The target was a DUF427 domain-containing protein from Streptomycetaceae.

Target sequence: MPRPAPQPAPRPPESVWDYPRPPAVREDDRLVRVECAGQVVAETRRAVRVLETSHPPVFYVPPADVRMDLLFPALSGRTWCEWKGSARYWDVVVGDDVRARAAWSYPRPEPGYTVLTDFLAFYPSRVDRCTVAGEEVTAQEGDFYGGWITSEVRGPFKGGPGTRLW

Starting minibinder, 64 residues: GNGNDEEDEEDERIMELIQQALYVLGELAKDKKTSALDKLVARALIRLAAEIYRQAKRRMAARQ

Here is the predicted structure of the unmutated complex.
Amino acid sequence: MPRPAPQPAPRPPESVWDYPRPPAVREDDRLVRVECAGQVVAETRRAVRVLETSHPPVFYVPPADVRMDLLFPALSGRTWCEWKGSARYWDVVVGDDVRARAAWSYPRPEPGYTVLTDFLAFYPSRVDRCTVAGEEVTAQEGDFYGGWITSEVRGPFKGGPGTRLW
Amino acid sequence: GNGNDEEDEEDERIMELIQQALYVLGELAKDKKTSALDKLVARALIRLAAEIYRQAKRRMAARQ
Repeated sequence: MPRPAPQPAPRPPESVWDYPRPPAVREDDRLVRVECAGQVVAETRRAVRVLETSHPPVFYVPPADVRMDLLFPALSGRTWCEWKGSARYWDVVVGDDVRARAAWSYPRPEPGYTVLTDFLAFYPSRVDRCTVAGEEVTAQEGDFYGGWITSEVRGPFKGGPGTRLW
Repeated sequence: GNGNDEEDEEDERIMELIQQALYVLGELAKDKKTSALDKLVARALIRLAAEIYRQAKRRMAARQ
């Protein structure tokens, strides 16, 4: 099967306020890459985006396209998402560099989100560089959220001071 | 497994201990109160701990 064509022309920006609740899941064939401490930790054209009102998309990467030898289960601390289920967390360790809880996954996602089973999502603020089709990602503000801000999305984005109820 | 439960339990215990070690060592290595010498030692121990974890995981996979 031939590979998809090179990155398509830029698309009009999407408003994150047009995204739904409960979150939508969309397959994405753009090149997604995660770099940390001189290593490419993840690289895929088979990412899945999760789109939720007020949030930039979160990109989930199939484990087959992740350097799982660099991922170590984090010391306890699952969190619950009312839509997706219980998240488990991962440290990213490259050489002597430990990025605590830099990724998460859903080993048993709720119905409607089973495509995400074991897919890895990365916090852009806890690794060195995330890209979508070569565009560098800006991290969603706030320590808990892991949305990927690129030129394709418009805010305002939940995560900063005063946005708790968004 | 083919009846290697005791070896799997030992390797699982090793992996659990390493998870705790990586957390503590990672925090020490980035804490600005940690001396330069202690940061150097913590970083060496991180590399060793990660390899011990990977070897335990490989042993478990080979027994399956």

All the structures and binding outcomes that follow were predicted by computer, and none was measured in an experiment.

The first variant made two mutations in the binder's second helix, Arg43Ala and Ile46Leu, and ranked far worse than the starting design. Arg43 had rested against Asp96 in a target loop, while Ile46 had packed against both Asp96 and the target's Val98. Afterwards the binder could not be placed with confidence, so there were no new contacts to read. Losing a long, positive side chain beside an aspartate may have hurt, as may the different branching of leucine. The starting sequence remained the working design.

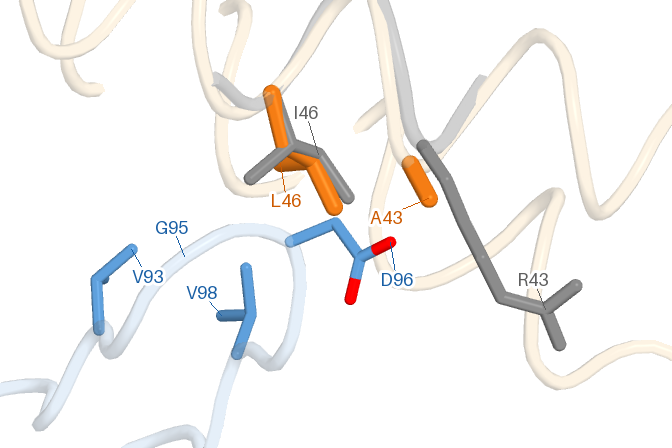
Ile46Leu and Arg43Ala are overlaid on the earlier pose near target Val93, Gly95, Asp96 and Val98, with old side chains in gray, new ones in orange and target residues in blue. Dashes in these pictures mark polar contacts in a single prediction; a bond that most other predictions lack is treated as absent in the text.

Glu6Asp, Gly26Ala and Ala29Leu, all in the first helix, came out about level with the working design in the prediction. Position 6 made no lasting contact with either acid in place. Gly26 had only grazed the target's Val98, and alanine's methyl group now packed against it. Leu29 just reached the target's Asp96, where Ala29 had had no stable partner. These small additions apparently counted for little, and the mutations were not kept.

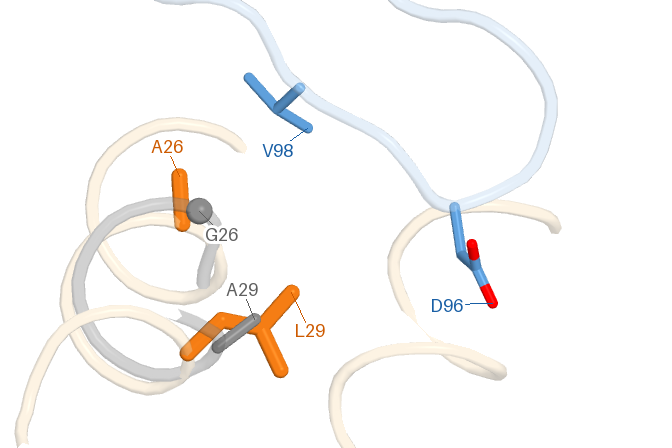
Gly26Ala and Ala29Leu are shown with target Asp96 and Val98.

Pairing Gly26Ile in the first helix with Arg43Tyr in the second was predicted to impair binding severely. The glycine had brushed the target's Val98 and the arginine had lain against its Asp96, but the variant had no reliable pose. A space that accepted alanine may have been too tight for a branched isoleucine, and tyrosine removed a positive charge from beside the acidic loop. Either could have been responsible, and both were dropped.

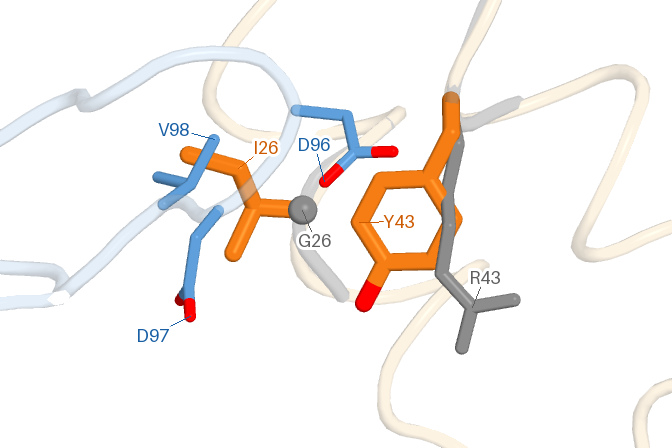
Gly26Ile and Arg43Tyr are superimposed on the earlier pose beside target Asp96, Asp97 and Val98.

With Ile46Phe and Ala50Val, a turn apart on the second helix, the binder came out far behind in the prediction. Ile46 had fitted against the target's Asp96 and Val98, and Ala50 against the ring of its Phe72. No dependable arrangement replaced those contacts. Both mutations kept the side chain hydrophobic while enlarging it, which suggested crowding at one site or both. The working design stayed as it was.

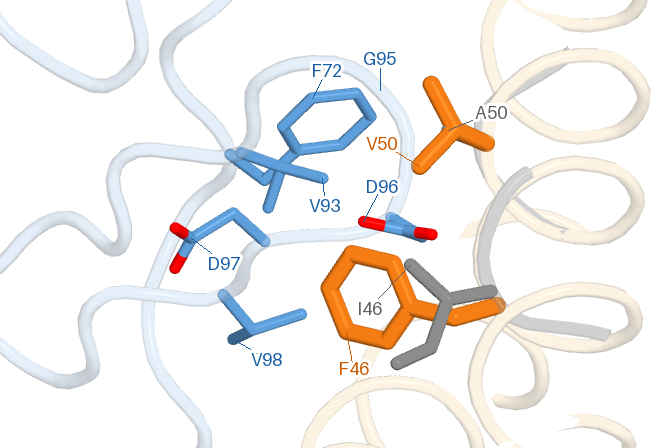
Ile46Phe and Ala50Val are laid onto the earlier pose among target residues including Phe72, Val93, Asp96 and Val98.

The next variant combined Tyr23His in the first helix with Leu37Glu and Tyr53His in the second. It ranked far worse and was set aside. Tyr23 had leaned on the target's Leu75, and Tyr53 on the target strand at Phe72 and Pro73, whereas Leu37 had had no regular partner there. The new pose was too uncertain to interpret. Histidine is smaller and more polar than tyrosine and may have covered these nonpolar surfaces poorly, though no single mutation could be blamed.

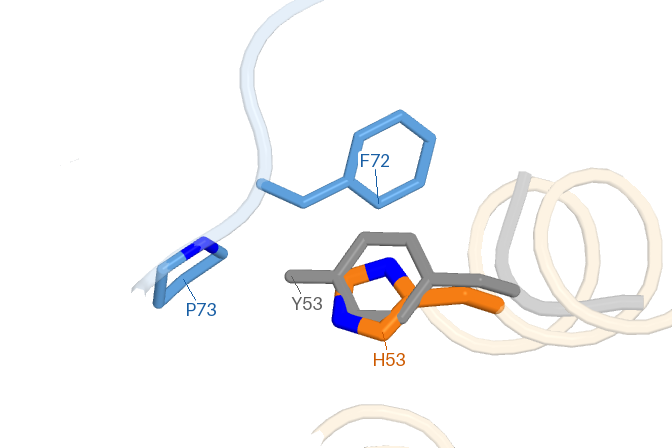
Tyr53His is shown beside target Phe72 and Pro73.

A variant carrying Gln19Asn, Ala50Tyr and Arg54His was predicted to bind much more weakly. On the first helix, Gln19 had made only glancing contact with the target's Pro73. On the second, Ala50 and Arg54 had both met the target's Phe72, and Arg54 had also formed a hydrogen bond to the backbone of its Asp69. No trustworthy pose emerged. Putting a tyrosine ring where a methyl group had sat was a plausible cause, but this variant could not separate the three mutations, and it was discarded.

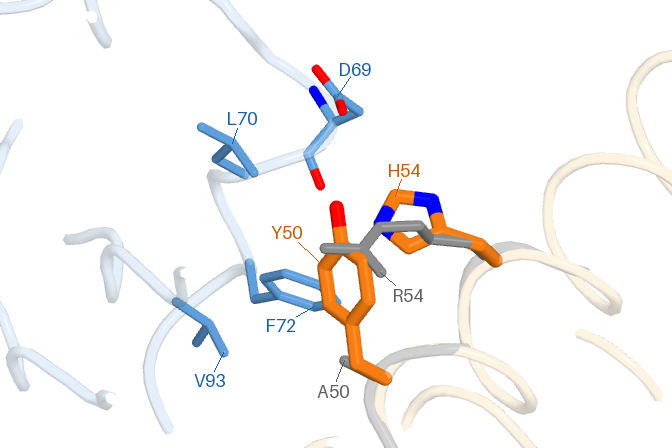
Ala50Tyr and Arg54His are overlaid on the earlier pose with target Asp69, Leu70, Phe72 and Val93.

Arg54His then appeared with a different companion, Asp5Thr, and this pair was predicted to improve binding. Position 5, early in the first helix, had no stable contact with the target before or after. His54 preserved the hydrogen bond to the backbone of the target's Asp69 and the contact with Phe72, and it also packed against Asp69. A compact ring able to donate a hydrogen bond seemed to suit the site, although the gain belonged to the pair. The result also pointed suspicion in the previous variant toward Ala50Tyr or Gln19Asn. Asp5Thr and Arg54His both entered the working design.

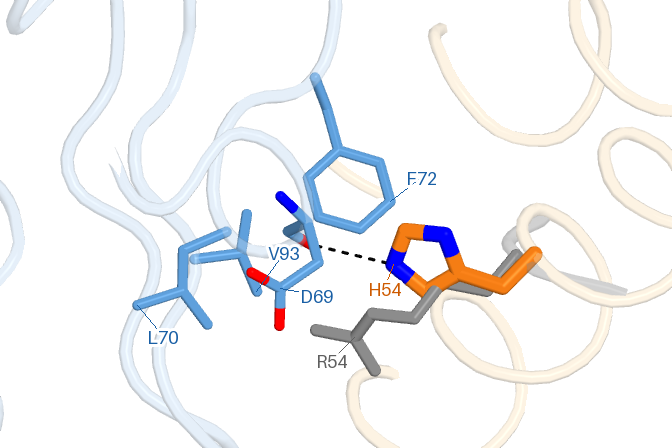
Arg54His is shown with target Asp69, Leu70, Phe72 and Val93.

Against this new working design, Leu22Met, Arg43Trp and Arg47Asn together ranked far worse. Leu22 had reached the target's Phe72 from the first helix. On the second, Arg43 had lain against the target's Asp96, and Arg47 had packed along Gly95 and Asp96 while forming a salt bridge with the aspartate. The variant found no convincing position on the target. Removing both positive charges from beside that loop offered the readiest explanation, though methionine might also have disturbed the packing at Phe72. None of the three was retained.

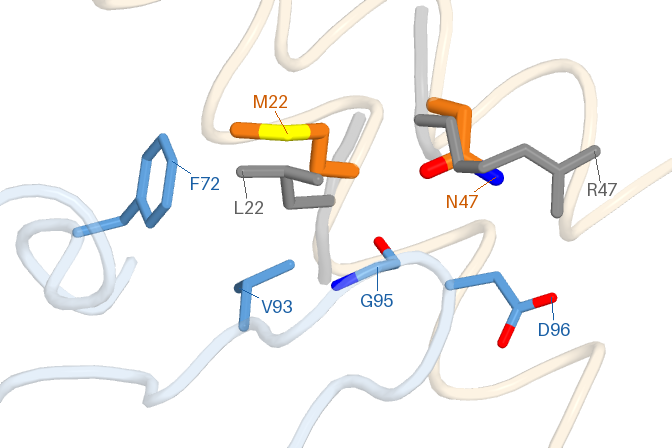
Arg47Asn and Leu22Met are superimposed on the earlier pose near target Phe72, Val93, Gly95 and Asp96.

Tyr53Met, alone on the second helix, put the binder far behind in the prediction. In the working design Tyr53 packed against the target's Phe72, and with methionine the complex could no longer be modelled confidently. Here the loss could be assigned to one mutation. Methionine is hydrophobic but flexible, and it lacks a flat aromatic face, so the site appeared to need more than nonpolar character. Tyrosine stayed.

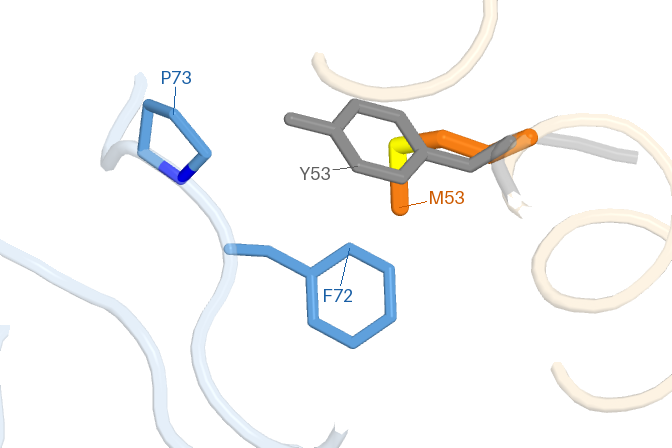
Tyr53Met is laid onto the earlier pose beside target Phe72 and Pro73.

Gln19His in the first helix and Arg47Leu in the second were together predicted to impair binding greatly. Gln19 by now packed against the target's Pro73, and Arg47 still lay along its Gly95 and Asp96, but the variant's own contacts could not be established. Leucine cannot form the salt bridge to Asp96 and would put a hydrocarbon next to a charged group. That reading fitted both variants that replaced Arg47, although neither changed it alone. The pair was rejected.

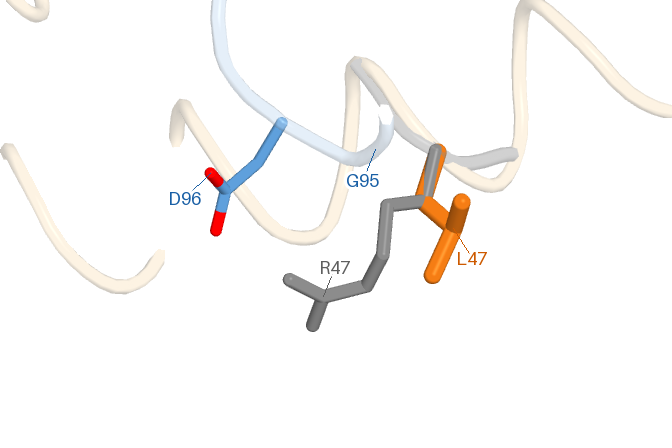
Arg47Leu is overlaid on the earlier pose with target Gly95 and Asp96.

With the single mutation His54Lys, the binder was predicted to bind more weakly. From the second helix, lysine still packed against the target's Asp69 and Phe72, as histidine had, but the hydrogen bond to the Asp69 backbone was gone. Lysine can donate such bonds, yet its amino group sits at the end of a mobile chain and may not have settled in the necessary place. The missing bond was the likeliest reason for the loss, and the working design kept His54.

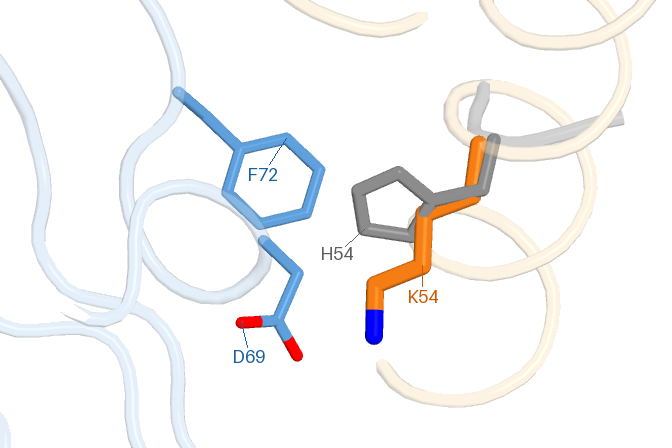
His54Lys is shown next to target Asp69 and Phe72.

Gln19Leu, on the first helix, came out ahead in the prediction. Glutamine had packed only against the target's Pro73, whereas leucine met both Pro73 and Phe72. Those two rings present a largely nonpolar surface, which a branched hydrocarbon probably covered better than a polar amide could. Because nothing else changed, the credit went to this mutation, and Leu19 joined the working design.

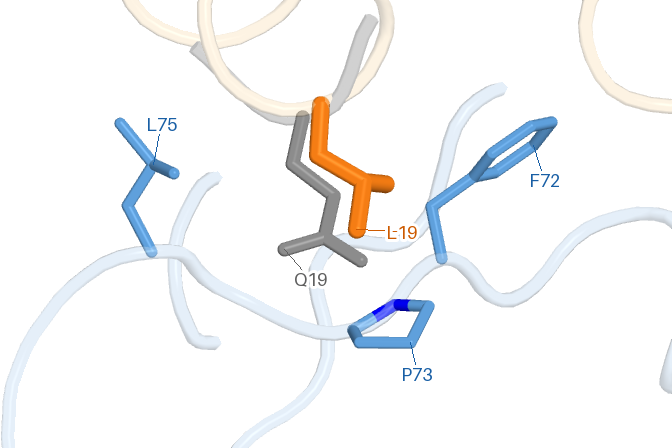
Gln19Leu is shown with target Phe72, Pro73 and Leu75.

Next came Glu12Arg in the first helix and Leu37Lys in the second, which left predicted binding essentially unchanged. Neither position engaged the target steadily, with the old side chain or the new. The binder became more positive, but charge added away from the contact surface seemed to bring no benefit. These mutations were not carried forward.

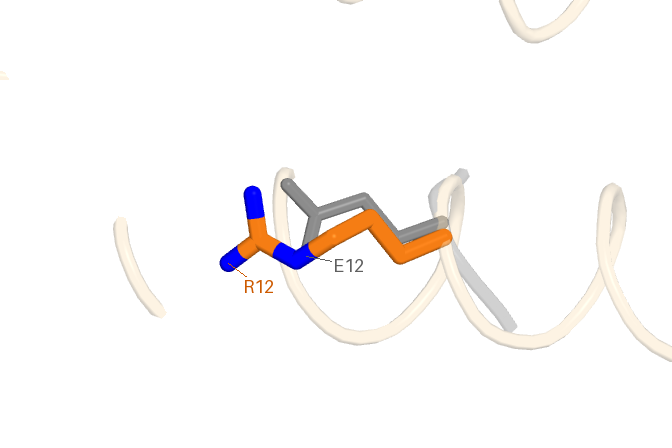
Glu12Arg is shown with no target residue near enough to be drawn.

His54Arg, which restored the original residue at that second-helix position, ranked about the same as the working design. Arginine gave up histidine's packing against the target's Asp69 but kept the backbone hydrogen bond and the contact with Phe72. Set beside the lysine result, this suggested that the hydrogen bond mattered more than the extra packing. It also cautioned against crediting histidine alone for the earlier gain from Asp5Thr with Arg54His, which the contacts did not fully explain. His54 remained in place.

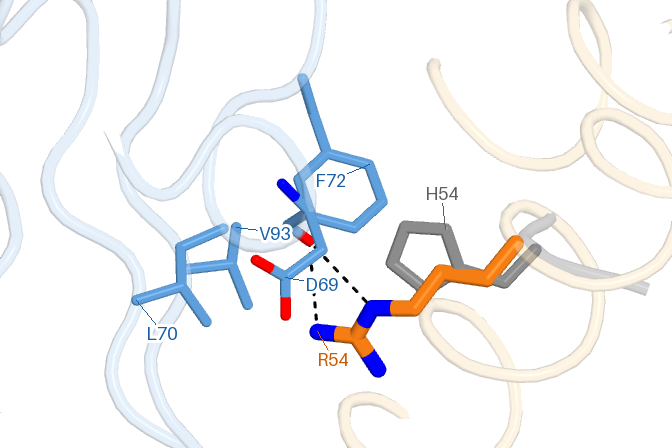
His54Arg is shown among target Asp69, Leu70, Phe72 and Val93.

Three first-helix mutations, Asp8Thr, Gln20Leu and Tyr23Ser, gave a variant predicted to bind more tightly. Position 8 had no lasting target contact in either form. Leu20 packed against the target's Leu75 as Gln20 had, now matching one nonpolar side chain with another, while Ser23 lost the contact that tyrosine had made with that same leucine. Elsewhere, the binder's unchanged Lys30 gained a hydrogen bond to the backbone of the target's Val98. Leucine may have been the better partner for Leu75, or removing the bulky tyrosine may have let the helix settle differently. Their contributions could not be separated, and all three mutations passed into the working design.

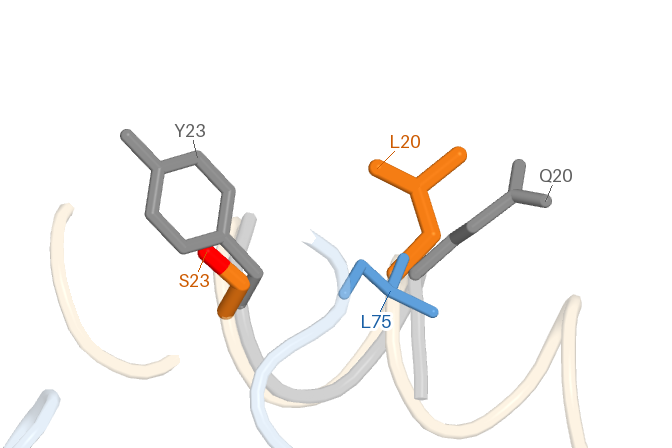
Gln20Leu and Tyr23Ser are shown beside target Leu75.

Leu45Ile, in the second helix, made no appreciable difference to the prediction. Although it lay next in sequence to the binder's interface residue Ile46, position 45 held no steady contact with the target as leucine or as isoleucine. Successive side chains on a helix point about a hundred degrees apart, so neighbours can have very different roles. The working design kept its leucine.

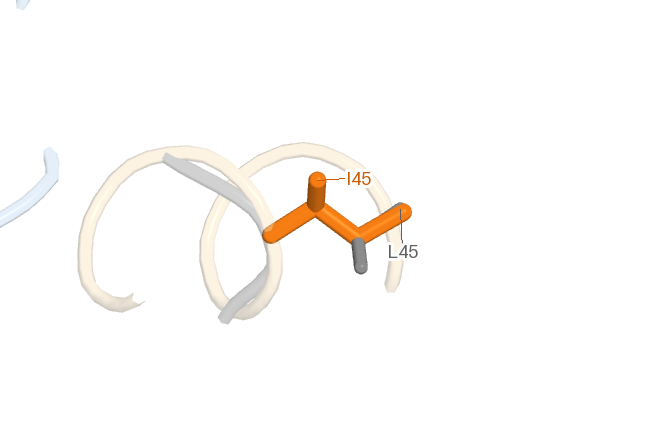
Leu45Ile is shown without target residues, since none lies close enough to draw.

The Tyr53Asp variant ranked far worse. The second-helix tyrosine had still been packed against the target's Phe72, and without it no reliable pose was found. Aspartate is short and negatively charged, poorly suited to covering a phenyl ring and costly to remove from water. Together with the methionine result, this supported a need for a large aromatic side chain here, and Tyr53 was retained.

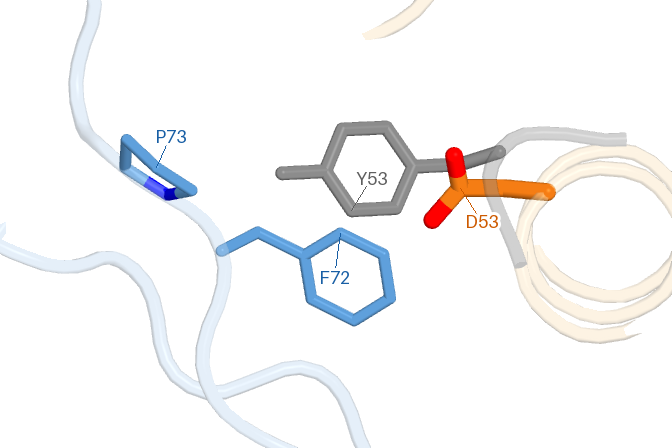
Tyr53Asp is superimposed on the earlier pose near target Phe72 and Pro73.

One residue further along, His54Tyr was predicted to impair binding sharply. Histidine had packed against the target's Asp69 and Phe72 and bonded to the Asp69 backbone, whereas the tyrosine variant could not be positioned with any certainty. Size alone was an unlikely cause, since the long but flexible arginine had been tolerated. More probably, the rigid tyrosine could not both fit the site and bring its hydroxyl to the backbone. The mutation was not adopted.

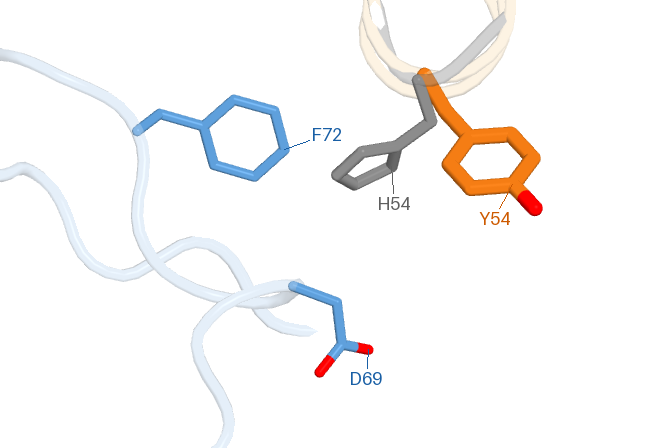
His54Tyr is laid onto the earlier pose beside target Asp69 and Phe72.

The best design overall was therefore the working design carrying Asp5Thr, Asp8Thr, Gln19Leu, Gln20Leu, Tyr23Ser and Arg54His. It ranked far better than the start, and its interface was predicted with confidence.

Final sequence: GNGNTEETEEDERIMELILLALSVLGELAKDKKTSALDKLVARALIRLAAEIYHQAKRRMAARQ

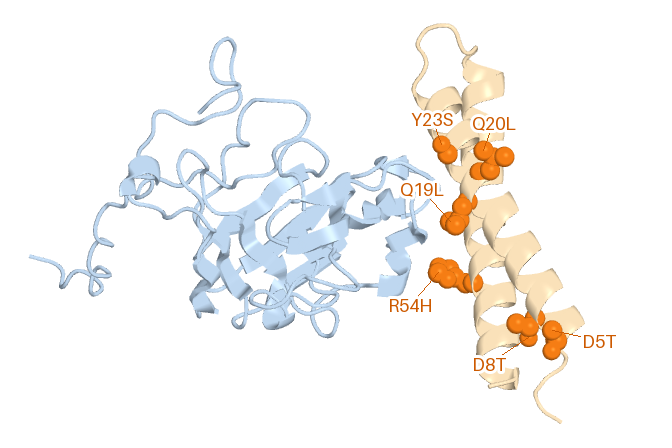
The whole final complex is shown with the target in pale blue, the binder in pale orange and the side chains that differ from the start as orange spheres.

So what did this target want from a binder? The predictions favored a nonpolar cover over the target's Phe72, Pro73 and Leu75. The binder's Leu19, Leu22, Ala50 and Tyr53 gathered around Phe72, with Leu19 also reaching Pro73 and Leu20 meeting Leu75. The clearest evidence supported leucine over glutamine at position 19 and tyrosine over methionine or aspartate at position 53. At position 54 the predictions favored histidine or arginine, each of which packed against the target's Phe72 while hydrogen bonding to its Asp69 backbone.

Around the target's Asp96 and Val98, they favored keeping the binder's Arg43, Ile46 and salt-bridging Arg47, although that evidence came entirely from combined mutations. The best design also had a small serine at position 23 and a hydrogen bond from Lys30 to the target's Val98 backbone. Variants that changed only positions away from the interface made little difference. The changes to avoid, according to the predictions, were giving up Tyr53 and placing lysine or tyrosine at position 54, and, less certainly, removing the arginines beside the acidic loop or crowding binder positions 26, 46 and 50 with bulkier side chains.